A methionine in a loop of YbaQ, a putative bacterial HTH-type transcriptional regulator, joins phenylalanines from nearby helices to form a nonpolar patch edged by glutamates. The binder, a 79-residue miniprotein, is modelled with its strands across this patch.

Target: MLPTHRKPTLPGKILLEEFLEPLGISQSAFAAHLGGSWTQPKLSAIIHGKRSITEQIALDFSDALGMSPEFWLGLQSDVHLWEASQNRTKISRIRLPLTGRRTAKNHKTISI

Starting binder: MPFHFTDPVALFTKDGKRYLIYVNLDSVRGNRARAELVAAGEVRNVTVEYDPERDVLTIIDDPEYATLEFTPDSYEELE

In silico complex, binder last:
Amino acid sequence: MLPTHRKPTLPGKILLEEFLEPLGISQSAFAAHLGGSWTQPKLSAIIHGKRSITEQIALDFSDALGMSPEFWLGLQSDVHLWEASQNRTKISRIRLPLTGRRTAKNHKTISI
Amino acid sequence: MPFHFTDPVALFTKDGKRYLIYVNLDSVRGNRARAELVAAGEVRNVTVEYDPERDVLTIIDDPEYATLEFTPDSYEELE
């Protein structure tokens, strides 16, 4: 459940404060450990919320740190949902008609 | 209010020390679920139990963390 009155914590803040800082690992050292196309600027962009965590990034963080990829993607999804919810018009719930009582079949269904 | 595990992610901070729990929604049975705990950068798998009267989660299968009580919605906001 998203907090009603505040932005969710960025996944990059969790990475920095719950993993890198307690483990004593600098951003440059972590980028070097991840290897490949990872650079400290890419990692910094994620930490500061300028770059979203994608599936590949979540897999890399999962490999390196031991949390599931779903954890990293879930944190990012919470931020995206909160951001999207700030400037939208709410769509009304589909409702069954109140007319009623039917025999064994119910033709009020909306299959979704 | 009954405990609900419909929210897949929970973040907790207690007494200046940081503990993060991620609940596996597929594992929910009654008031118990499997979760991943992060403490001091280290990950371990735990079982949590929800106490609806006190609105807290506790870890029930790791003696090192058995006294911790996690309150939902205890993480810091983005600035």

All structures and outcomes here are computed: each verdict rests on a predicted complex, with nothing measured at the bench.

At the start, binder L20, Y22, V38 and V43 cover the patch made by target I14, F19, M67 and F71. Around it, binder E36 hydrogen-bonds to target S68, binder R18 pairs with target E17 and E18, and binder E77 pairs with target R6. All mutations are in the binder, each made on the baseline, the best design so far.

## Round 1: G41N and E76S

G41N with E76S underperforms the starting design in silico. Both original loop residues only graze the target, G41 near target F19 and L23, and E76 near target T9. The variant has no reliable placement, and neither mutation can be singled out.

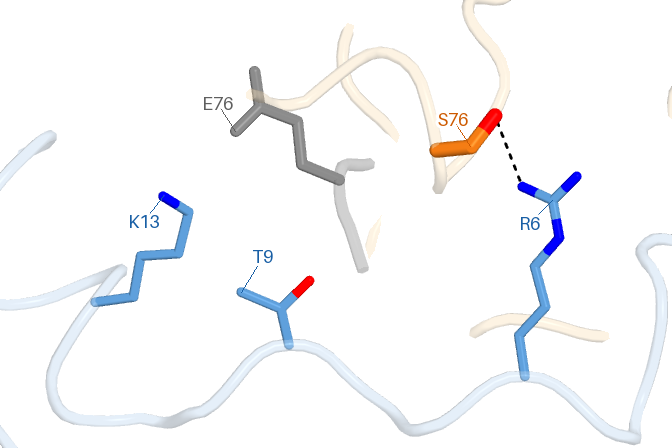
E76S near target R6, T9 and K13, with the old side chain gray, the new one orange and target residues blue. Here and below, any dashes link polar atoms that lie close in one sampled model; a bond that most other predictions lack is treated as absent in the text.

## Round 2: E36K and Y75S

Together, E36K and Y75S underperform in silico. In the baseline, binder E36 lies against target M67 and hydrogen-bonds to S68, while binder Y75 rests on target T9. Lysine cannot accept a hydrogen bond and serine lacks the ring, so either could explain the uncertain pose.

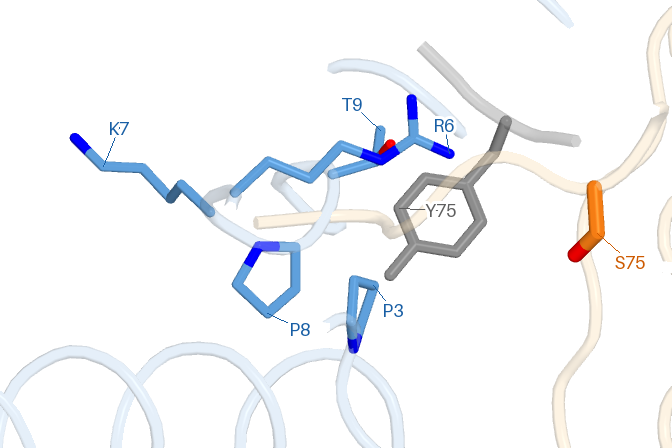
Y75S, overlaid on the baseline pose, near target R6, P8 and T9.

## Round 3: L20K

L20K underperforms the baseline in silico. The leucine, on binder strand 2, sits against target I14 and E18. Lysine might in principle pair with that glutamate, but no dependable pose emerges, probably because its charge also lands beside nonpolar surface.

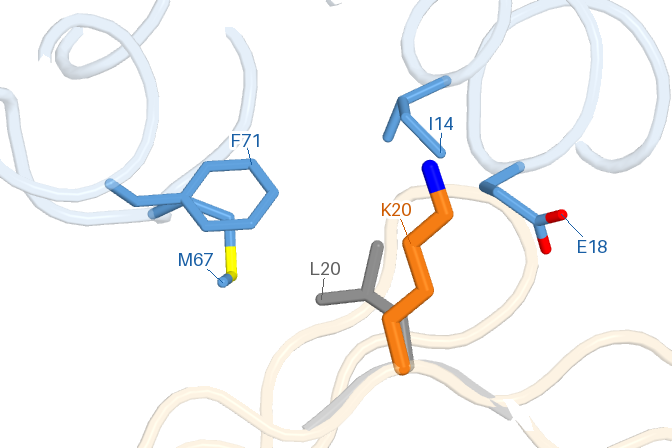
L20K, overlaid on the baseline pose, among target I14, E18, M67 and F71.

## Round 4: E36D

In silico, E36D underperforms. Aspartate keeps the charge at this strand 3 position but is one methylene shorter, and the binder's placement becomes uncertain. Glutamate's reach seems to matter for lying along target M67 while bonding to S68.

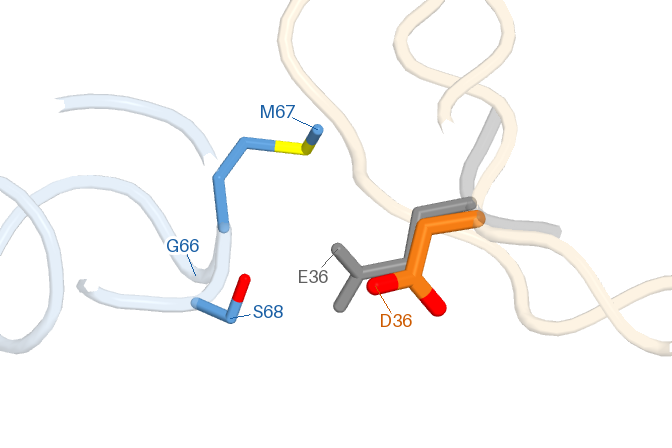
E36D, overlaid on the baseline pose, beside target G66, M67 and S68.

## Round 5: D7N

D7N roughly matches the baseline in silico. The binder's loop aspartate has no stable target contact, and asparagine only brushes target R6 and D78. Removing the charge appears to do little, and the starting design remains the baseline.

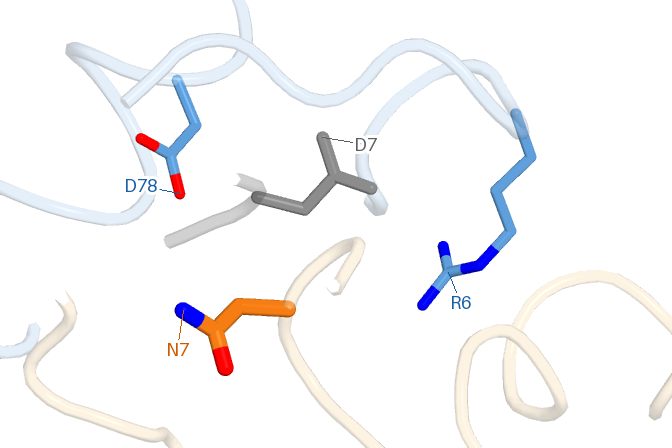
D7N near target R6 and D78, with the old binder overlaid on the new pose.

## Round 6: E79Q

E79Q outperforms in silico and enters the baseline. The binder's last residue goes from no stable contact to a glancing one with target R6, while binder D73 loses its backbone hydrogen bond to that arginine. These contacts do not explain the gain.

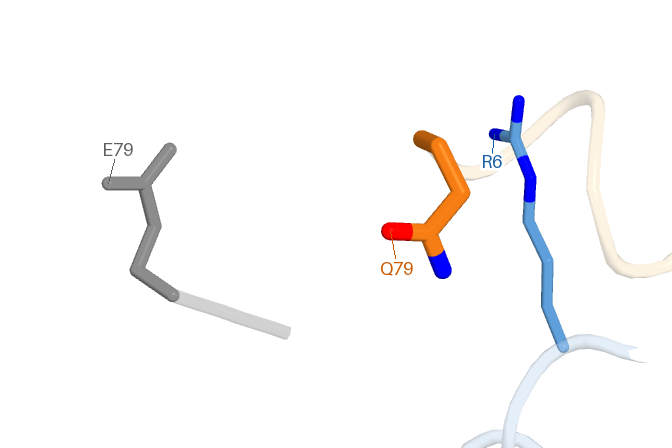
E79Q near target R6, with the old binder overlaid on the new pose.

## Round 7: L11F and E36F

L11F plus E36F underperforms the new baseline by a wide margin in silico. Binder L11, on strand 1, skims target E18, while binder E36 bonds to the backbone of target S68. Phenylalanine cannot keep that bond and adds bulk at both sites, so either mutation may unsettle the pose.

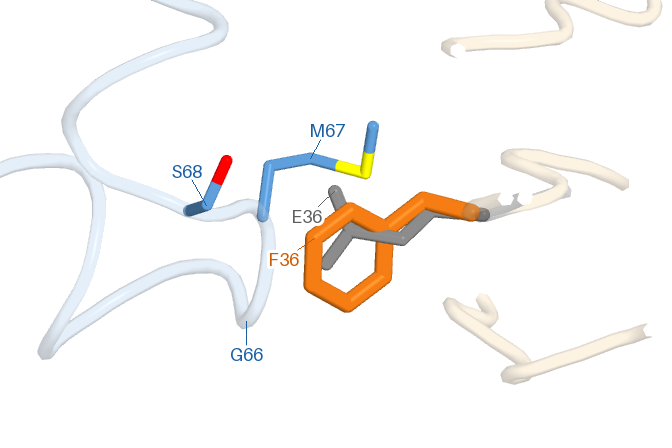
E36F, overlaid on the baseline pose, beside target G66, M67 and S68.

## Round 8: V43E

V43E heavily underperforms in silico. The valine, on binder strand 4, fits against target G66 and M67. The variant finds no convincing pose, plausibly because a carboxylate there must shed water with no positive partner to compensate.

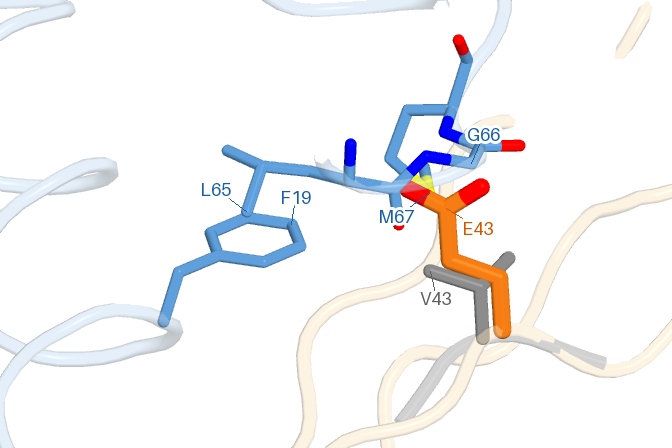
V43E, overlaid on the baseline pose, near target F19, L65, G66 and M67.

## Round 9: Y75F

With Y75F, the design greatly underperforms in silico. The binder's loop tyrosine rests on target T9 and L75, and removing just its hydroxyl leaves the pose unresolved. This suggests a polar role, although the baseline shows no hydrogen bond to account for it.

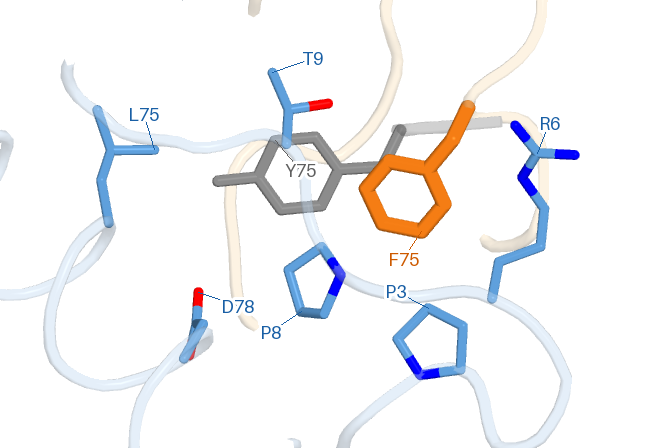
Y75F among target R6, T9, L75 and D78.

## Round 10: E36L and V38M

The pair E36L and V38M underperforms sharply in silico. Both original strand 3 residues touch target M67, and binder V38 also meets target F19. Leucine forfeits the bond to target S68 and methionine may crowd the patch, but their shares in the unreliable pose cannot be separated.

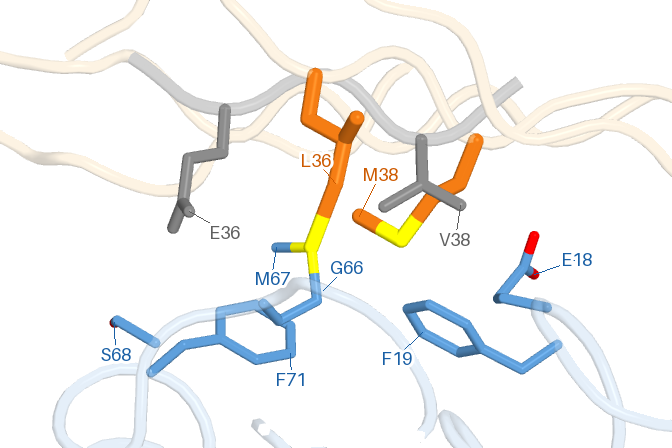
V38M and E36L near target F19, M67, S68 and F71.

## Round 11: G41Y

G41Y strongly underperforms in silico. The binder's loop glycine lightly touches target E18, F19, P22 and L23, whereas the tyrosine variant cannot be placed with confidence. The ring may lack room against this helix, or the loop may need backbone angles that favor glycine.

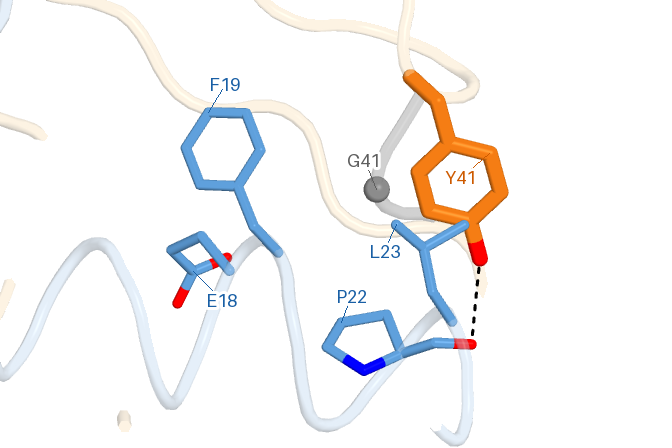
G41Y beside target E18, F19, P22 and L23.

## Round 12: L20H and D73E

Combined, L20H and D73E underperform severely in silico. Binder L20 contacts target I14, E18 and F71, while D73, in a binder loop, now has no steady partner. The variant's pose is uncertain. A cost from polar histidine would fit the L20K result, though this round does not isolate it.

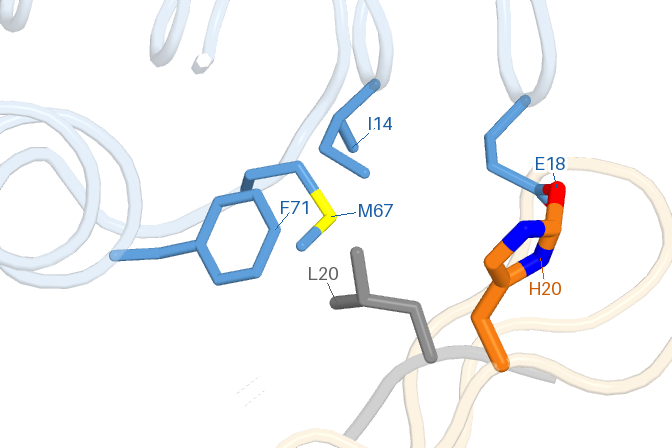
L20H among target I14, E18, M67 and F71.

## Round 13: T6G

T6G far outperforms in silico and joins E79Q in the baseline. The binder's loop threonine only grazes target T4, and glycine makes no stable contact. The pose shifts: binder E36 settles against target S68 and binder L78 against target I14, while binder Y75 stops packing against target T9. The benefit looks indirect, perhaps from a more flexible loop letting the binder reseat.

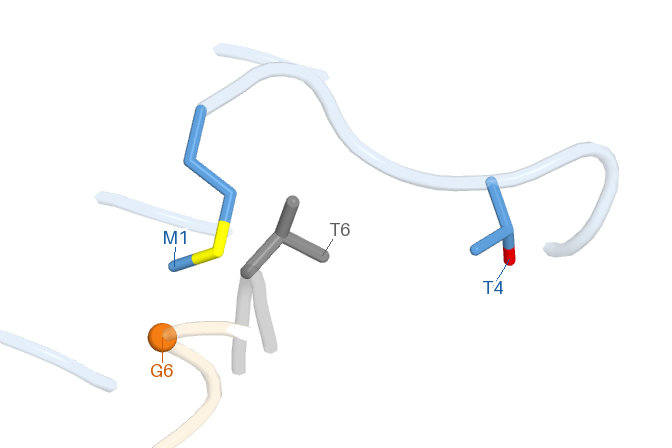
T6G near target M1 and T4.

## Round 14: G41M

Against the updated baseline, G41M greatly underperforms in silico. Binder G41 still skims target E18, F19, P22 and L23, and methionine leaves no trustworthy pose. A flexible side chain thus fares poorly too, consistent with a need for glycine's size or backbone freedom.

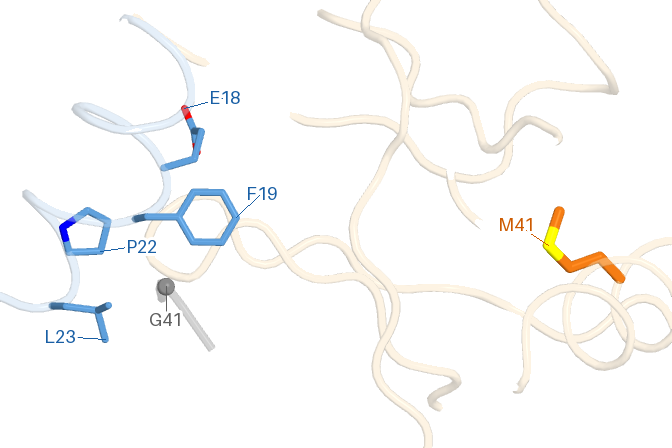
G41M, overlaid on the baseline pose, beside target E18, F19, P22 and L23.

## Round 15: R18E

R18E underperforms by a large margin in silico. The arginine, on binder strand 2, forms a salt bridge with target E18. Reversing its charge probably turns attraction into repulsion beside target E17 and E18, and the binder has no settled placement.

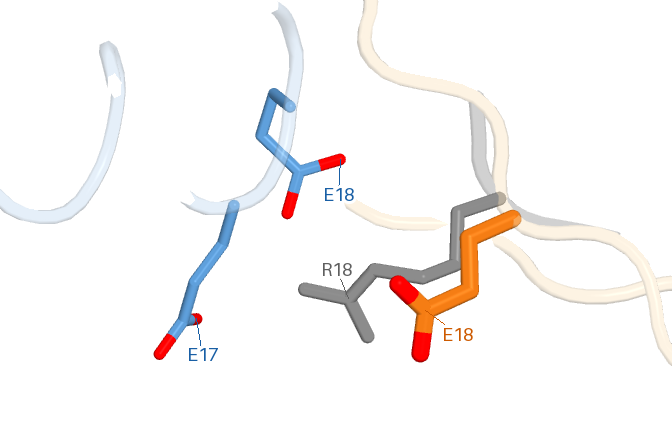
Binder R18E, overlaid on the baseline pose, near target E17 and E18.

## Round 16: D7Y and L78D

D7Y with L78D outperforms in silico, and both are carried forward. Where binder D7 has no steady partner, Y7 lies against target L2, P3 and D78 and hydrogen-bonds to that aspartate. Its ring and hydroxyl may supply reach that asparagine lacks in round 5.

Binder position 78 gives up packing against target T9 and I14 and a backbone bond to T9, and now only brushes target K13 and E17. As the pose shifts, binder Y75 gains packing against target R6 and a hydrogen bond to T9, while binder V9 leaves target F71. Y7 is a plausible contributor, but neither mutation is tested alone.

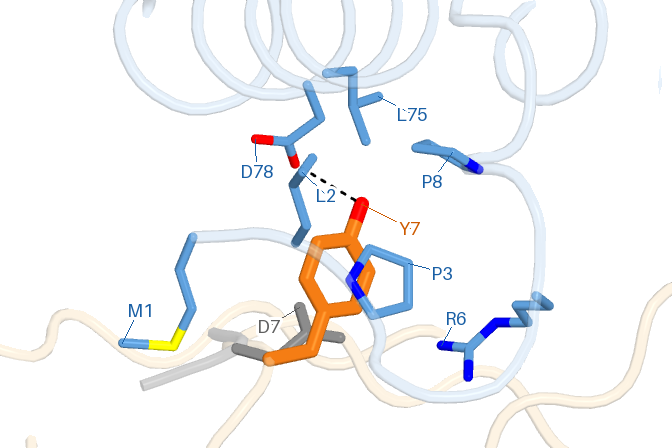
D7Y among target L2, P3, R6 and D78.

## Round 17: Y22R and A40I

In silico, Y22R with A40I underperforms heavily. Binder Y22, on strand 2, covers target M67 and F71, whereas arginine turns to target G74 and forms a salt bridge with target D78. Binder I40, in a loop, presses on target F19 and L23, where alanine only skims the helix.

The pose moves, and binder Y7 loses its contact with target L2 and its bond to target D78. The new contacts apparently cannot repay the lost aromatic ones, though either mutation could drive the shift.

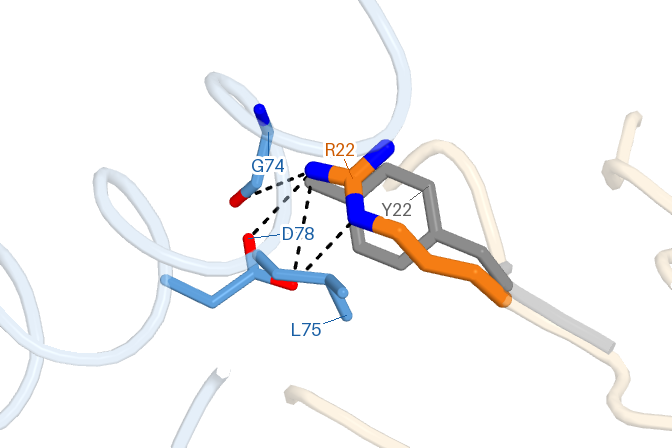
Y22R near target G74, L75 and D78, with the old binder overlaid on the new pose.

## Round 18: L11N and G41I

L11N and G41I together strongly underperform in silico. Binder L11 now rests against target E18, and binder G41 remains close to the same helix. No reliable pose survives. Crowding by isoleucine would fit the other replacements of this glycine, but losing the leucine may also count.

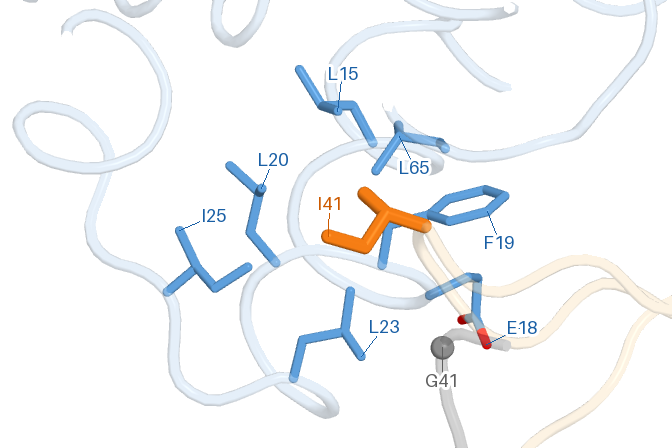
G41I, overlaid on the baseline pose, among target E18, F19, L23 and L65.

## Round 19: V43N

V43N underperforms the baseline by a wide margin in silico. Asparagine keeps valine's contacts with target G66 and M67 and adds a hydrogen bond to the backbone of target L65, but loses target F19. Elsewhere contacts rearrange, with binder E36 no longer packing against target S68. Taken with V43E, this suggests that nonpolar fit matters more here than an added polar bond.

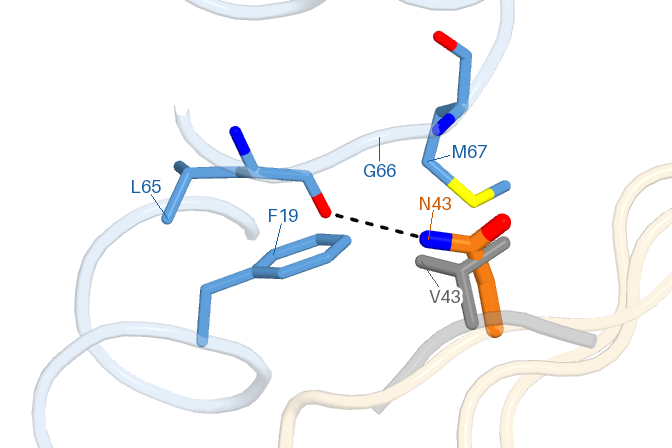
V43N near target F19, L65, G66 and M67.

## The best design

The round 16 design, carrying T6G, D7Y, L78D and E79Q, is the best of the series. It far outperforms the start in silico, and its interface is predicted with confidence.

Final binder: MPFHFGYPVALFTKDGKRYLIYVNLDSVRGNRARAELVAAGEVRNVTVEYDPERDVLTIIDDPEYATLEFTPDSYEEDQ

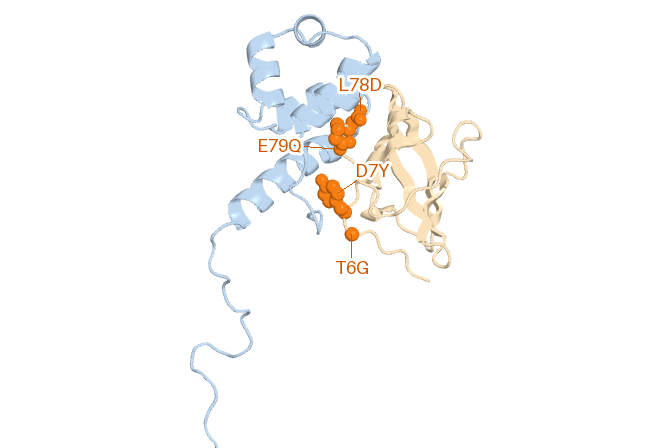
The final complex, with the target pale blue, the binder pale orange and side chains that differ from the start as orange spheres.

## What YbaQ wants from a binder

The predictions favor a largely nonpolar strand face, with binder L20, Y22, V38 and V43 covering target I14, F19, M67 and F71. At its rim they favor specific polar partners: a positive side chain at binder position 18 for target E18, a full-length glutamate at 36 for target S68, and a tyrosine at 75, whose hydroxyl can bond to target T9.

In the binder's loops, they favor glycine at 6 and 41, glutamine at 79, and tyrosine at 7 reaching toward the target's N-terminus and D78, the last tested only alongside L78D. They disfavor added bulk at binder position 41, charged or polar side chains at 20 and 43, a shortened acid at 36, and a negative charge facing target E17 and E18.